Interviewer: We start from an 88-residue minibinder: MKKLEKLKYELAEAFAEKGLGDYDEGADFLEDFIAALREKLGRKVKPDEITLEDVLEVAEKMHKKMGKDFFNEDELEKEVEKILKKYQ

Its target is a Streptomyces HTH luxR-type domain-containing protein: MPAHSPPVPLVRLTPRESEILGLVADGLGNSEIAARIGLAEDTVKTNLRSIRTKLGRSRRPALADMACRAGHVARPKGAEAARPEISDEETTTLRLLAQGAGAREVAKAQLMSHHTAKKHIRRLLDKMDASDAAHGVSLAWSWHILNSDEGARSR

How does the binder sit?

Designer: Every structure and outcome here is a computed prediction, and none comes from an experiment. The binder uses mainly its first two helices, presenting acidic side chains to the target's K45, R59, R104 and K118. Binder Y9 rests against target R49 and R52, while binder Y23 lies against target G29 and R60.

Interviewer: The first round makes Y9->E and D32->F in the binder. What happens?

Designer: Y9, on helix 1, has those arginine contacts, and D32, on helix 2, forms salt bridges with target R104 and K118 and a hydrogen bond with H114. The variant ranks worse than the start. E9 gains a salt bridge to target R52, F32 leans on target H114, and binder D28 settles against target A103. These may not repay the lost tyrosine packing and aspartate bonds.

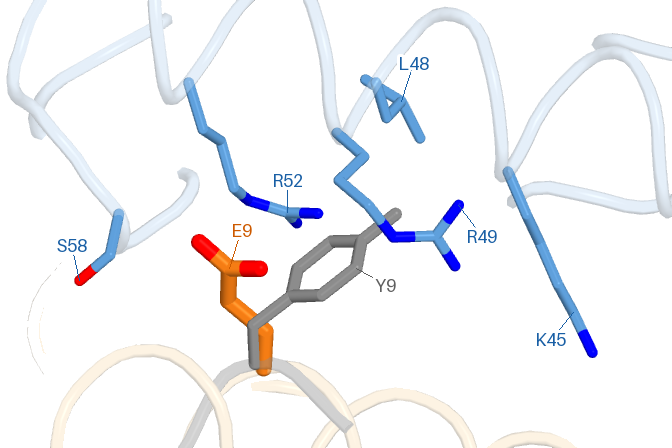
Y9->E near target R49 and R52, with the old side chain gray, the new one orange and target residues blue. Each close-up shows one of several predicted models, with close polar atoms joined by dashes; only those that persist from model to model count as bonds in the text.

Interviewer: What about E17->Q with E31->D?

Designer: E17, on helix 1, pairs with target K45 near the acidic E41. E31, on helix 2, pairs with target R59 near E105. This ranks far worse, with no reliable placement of the binder. Neutralizing one acid and shortening the other could disturb both salt bridges, but their effects can't be separated.

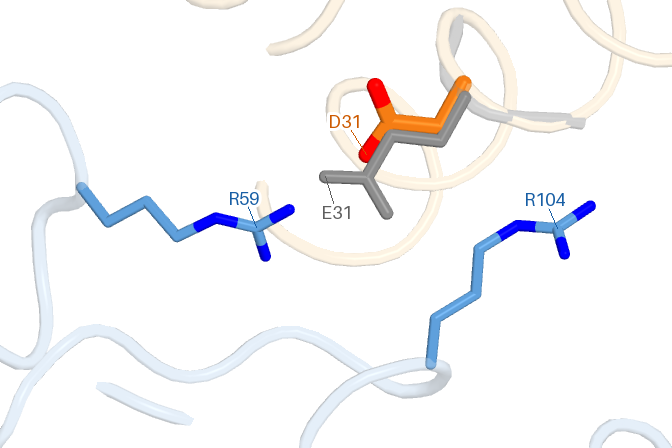
E31->D beside target R59 and R104.

Interviewer: And E13->D with D32->I?

Designer: E13, on helix 1, lies against target K45, and D32 bonds to target R104, H114 and K118. The ranking is about level, so the start remains the incumbent. D13 keeps its contact and adds a hydrogen bond to target N30, while I32 rests on target R104 and H114. Binder Y9, D22 and D24 lose contacts with target R49, D132 and A133, respectively. D32's charge appears dispensable here, though D13 may be compensating.

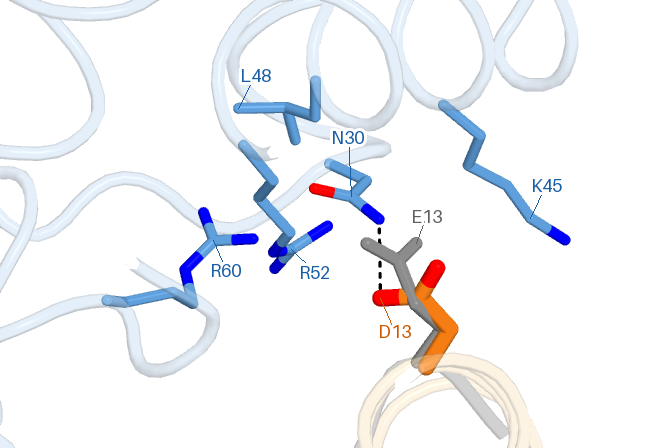
E13->D among target N30, K45 and R52.

Interviewer: How do E13->K and Y23->F fare?

Designer: E13 touches target K45. Y23, on helix 2, supplements its ring packing with a hydrogen bond to the backbone of target N30. The modelled interaction gets much weaker, leaving no trustworthy pose. Lysine brings positive charge toward a basic patch and phenylalanine lacks the hydroxyl, so either could be responsible.

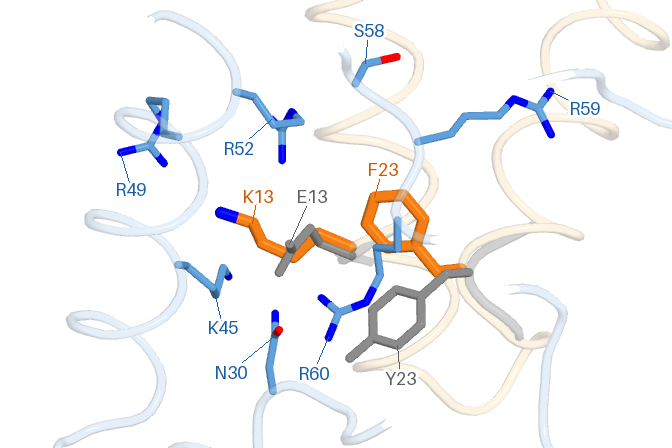
Y23->F and E13->K overlaid on the earlier pose, near target N30, K45 and R60.

Interviewer: What comes of E25->M with E31->D?

Designer: Both glutamates are on helix 2, E25 paired with target R122 and E31 with target R59. The variant ranks better and becomes the incumbent. M25 has no lasting contact, and D31 loses the salt bridge while staying near target E105. Binder M1 now touches target S58, but binder Y9 leaves target R49 and binder D28 loses its bridge to target R59. The contacts don't explain the gain. Since E31->D is tolerated here, E17->Q becomes the likelier cause of the second round's drop.

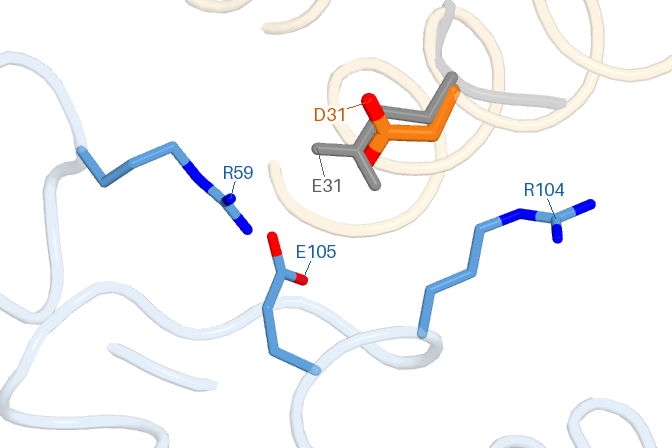
E31->D with target R59, R104 and E105.

Interviewer: From that incumbent, what do D31->S and A35->T do?

Designer: D31 is near target E105, and A35, further along helix 2, only grazes target R104. The result ranks far worse and has no dependable pose. Those sparse contacts offer little explanation, although serine and threonine both favor helices less than alanine does.

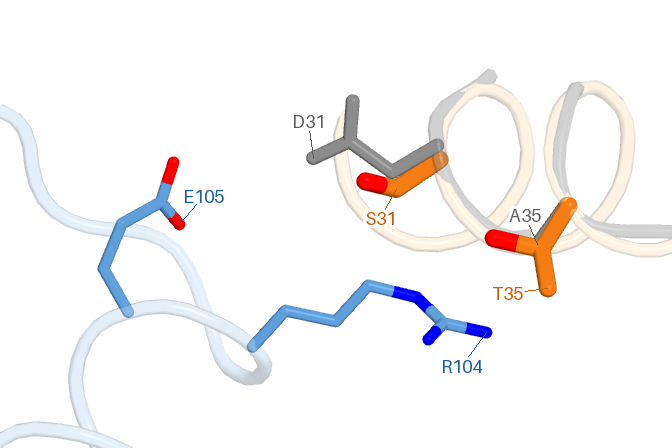
D31->S and A35->T overlaid on the earlier pose, beside target R104 and E105.

Interviewer: And M1->Y with D24->Y?

Designer: M1, at the binder's tip, touches target R52 and S58. D24, on helix 2, sits against target A133 and hydrogen-bonds to its backbone. The modelled interaction weakens sharply, and the binder's position becomes uncertain. A large ring may not fit where aspartate meets the backbone, though M1->Y could contribute.

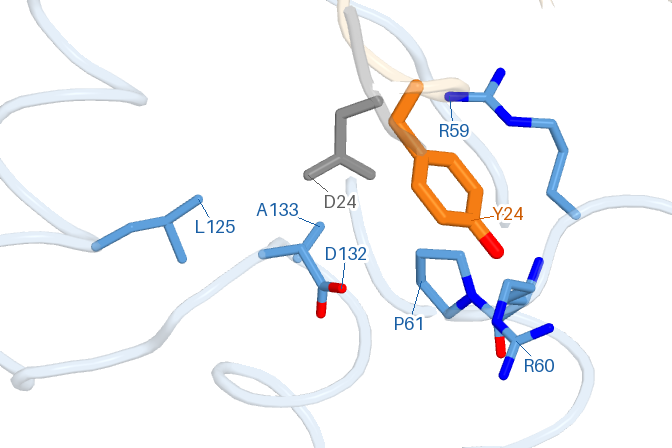
D24->Y overlaid on the earlier pose, among target P61, D132 and A133.

Interviewer: What about K8->E and M25->Q?

Designer: K8, on helix 1, holds a positive charge near target R59, while M25 has no regular partner. The modelled interaction gets stronger, and both changes carry forward. E8 lies against target R59, forms a salt bridge with it and hydrogen-bonds to target S58, a bond binder E5 gives up. Binder D28 and D31 also bridge to that arginine, and binder E73 to target R104. Q25 still has no steady contact. Turning repulsion into attraction is a plausible reason, although K8->E is never tested alone.

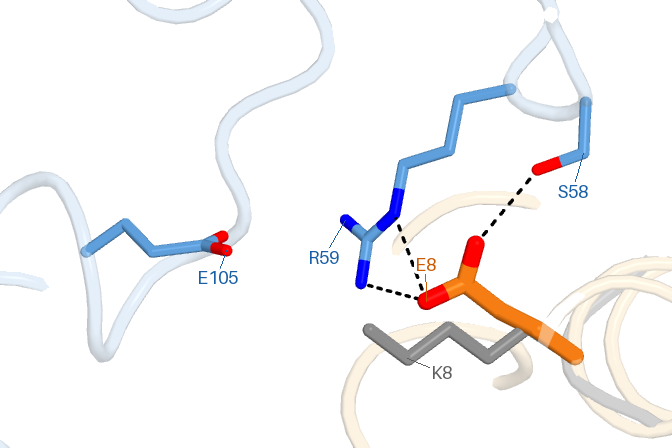
K8->E beside target S58 and R59.

Interviewer: How does the round with Y9->H and D28->S go?

Designer: Y9 rests on target R52. D28, on helix 2, pairs with target R59 and hydrogen-bonds to the backbone of target A103. Against the new incumbent this ranks far worse, without a convincing pose. Serine cannot supply the salt bridge and histidine offers a smaller ring, so both may cost something.

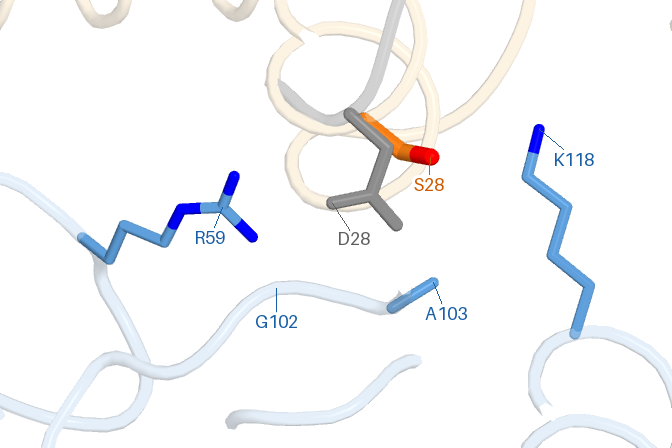
D28->S overlaid on the earlier pose, near target R59, G102 and A103.

Interviewer: Suppose the changes are A27->D and E73->F?

Designer: A27, on helix 2, touches target R59. E73, on helix 4, bridges to target R104 and hydrogen-bonds to target H114. The modelled interaction becomes far weaker, and no clear arrangement emerges. Aspartate might crowd an arginine already surrounded by acids, while phenylalanine cannot make E73's polar bonds.

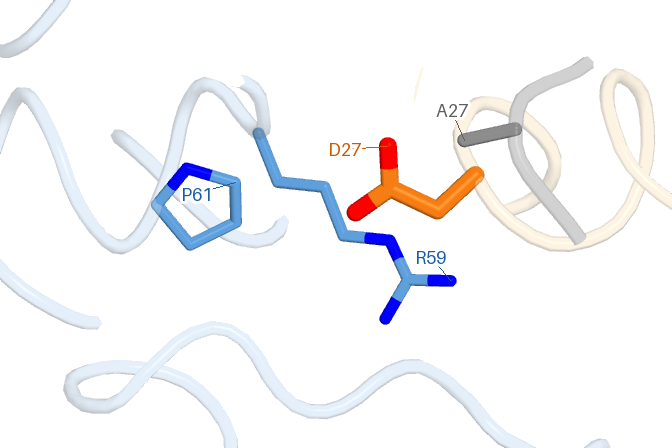
A27->D beside target R59 and P61.

Interviewer: And D24->F with D32->H?

Designer: D24 bonds to the backbone of target A133, close to the target's acidic D132. Binder D32 engages target R104, H114 and K118. This pair ranks far worse, with the pose unresolved. Any relief of repulsion at position 24 is probably outweighed by added bulk or by lost bonds at either site.

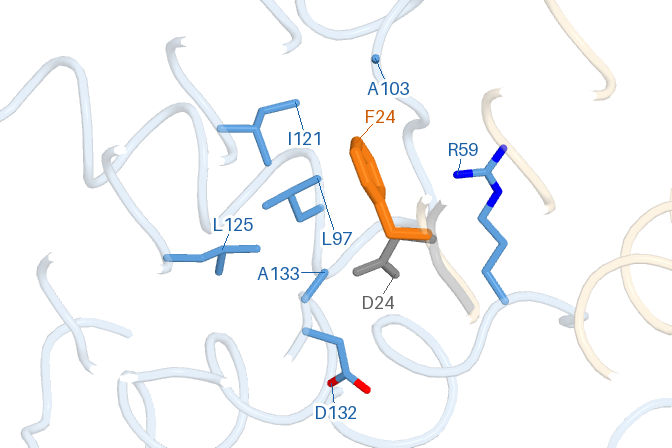
D24->F overlaid on the earlier pose, among target L125, D132 and A133.

Interviewer: What happens with Y23->T and D32->L?

Designer: Y23 contacts target G29, N30 and R60, and D32 has the same bonds as before. The variant ranks much worse and cannot be placed reliably. Another design tolerates isoleucine at position 32, so losing the tyrosine's ring and reach seems the likelier cause.

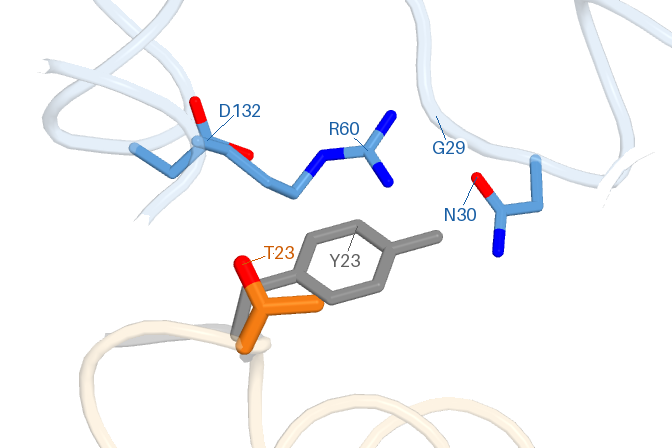
Y23->T overlaid on the earlier pose, near target G29, N30 and R60.

Interviewer: How about A27->L and D32->N?

Designer: A27 sits against target R59, while D32 pairs with target R104 and K118. The modelled interaction is much weaker, with no credible pose to inspect. Leucine may be too large for alanine's place, and asparagine removes a charge facing basic residues.

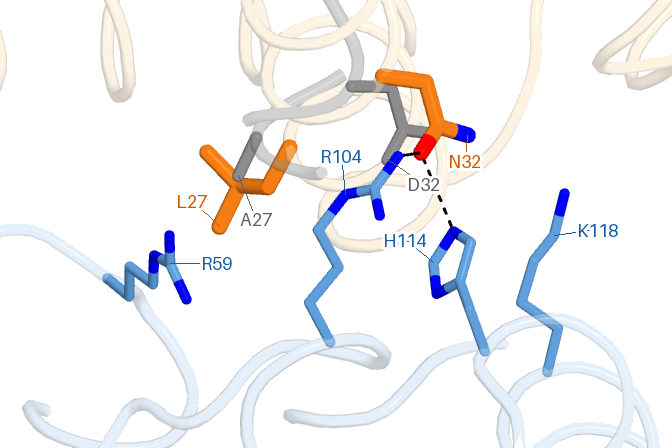
D32->N and A27->L with target R59, R104, H114 and K118.

Interviewer: What do Y23->W and D24->M give?

Designer: These neighbors hydrogen-bond to the target backbone, Y23 at N30 and D24 at A133. The design ranks far worse, and its docking is uncertain. Both replacements are larger and probably cannot reproduce those bonds.

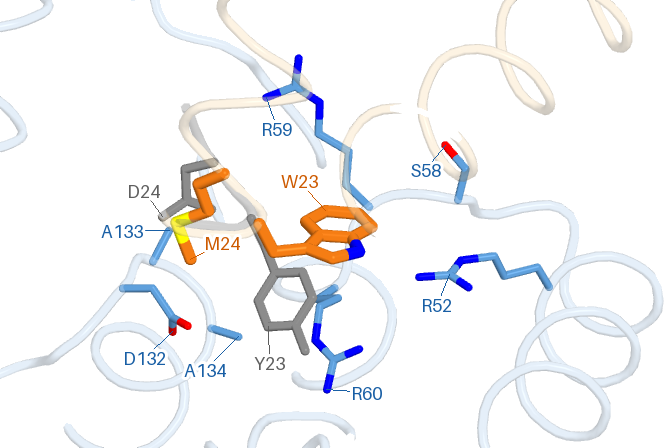
Y23->W and D24->M overlaid on the earlier pose, near target R60, D132 and A133.

Interviewer: And Y9->E with E73->T?

Designer: Y9 lies on target R52, and E73 links target R104 and H114. This ranks worse, so the incumbent stays. E9 again bridges to target R52, but T73 makes no lasting contact and binder M1 leaves that arginine. Binder D28 gains packing against target G102 and A103, as does binder F71 against target H115. Both rounds with Y9->E lose ground, which suggests the ring suits this site better than a charge, though each includes another change.

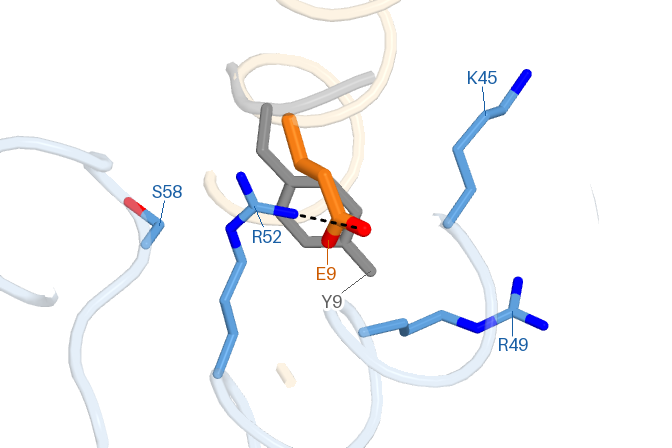
Y9->E near target K45, R49 and R52.

Interviewer: Which design ranks best overall?

Designer: The one carrying K8->E, E25->Q and E31->D, which ranks far better than the start and has a confidently predicted interface: MKKLEKLEYELAEAFAEKGLGDYDQGADFLDDFIAALREKLGRKVKPDEITLEDVLEVAEKMHKKMGKDFFNEDELEKEVEKILKKYQ

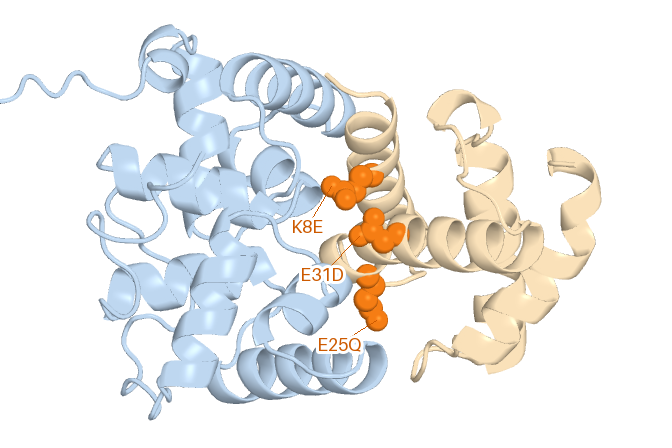
The final complex, with the target pale blue, the binder pale orange and side chains that differ from the start as orange spheres.

Interviewer: What does this target want from a binder?

Designer: The predictions favor acids placed against its basic residues. Binder E8, D28 and D31 surround target R59, while binder E13 and E17 pair with target R52 and K45, respectively. Binder D32 and E73 serve the target patch of R104, H114 and K118, although isoleucine at 32 is tolerated alongside D13.

They also favor tyrosine at binder positions 9 and 23 for packing against arginines, backbone hydrogen bonds to the target from Y23, D24 and D28, and a small alanine at 27. Position 25 appears not to need a target contact.

They disfavor bulk at 24 or 27, replacing either tyrosine, and positive charge at 8 or 13. More acid is not automatically better, as the variants with E9 and D27 show. Because every round pairs two changes, each preference for a single position remains an inference.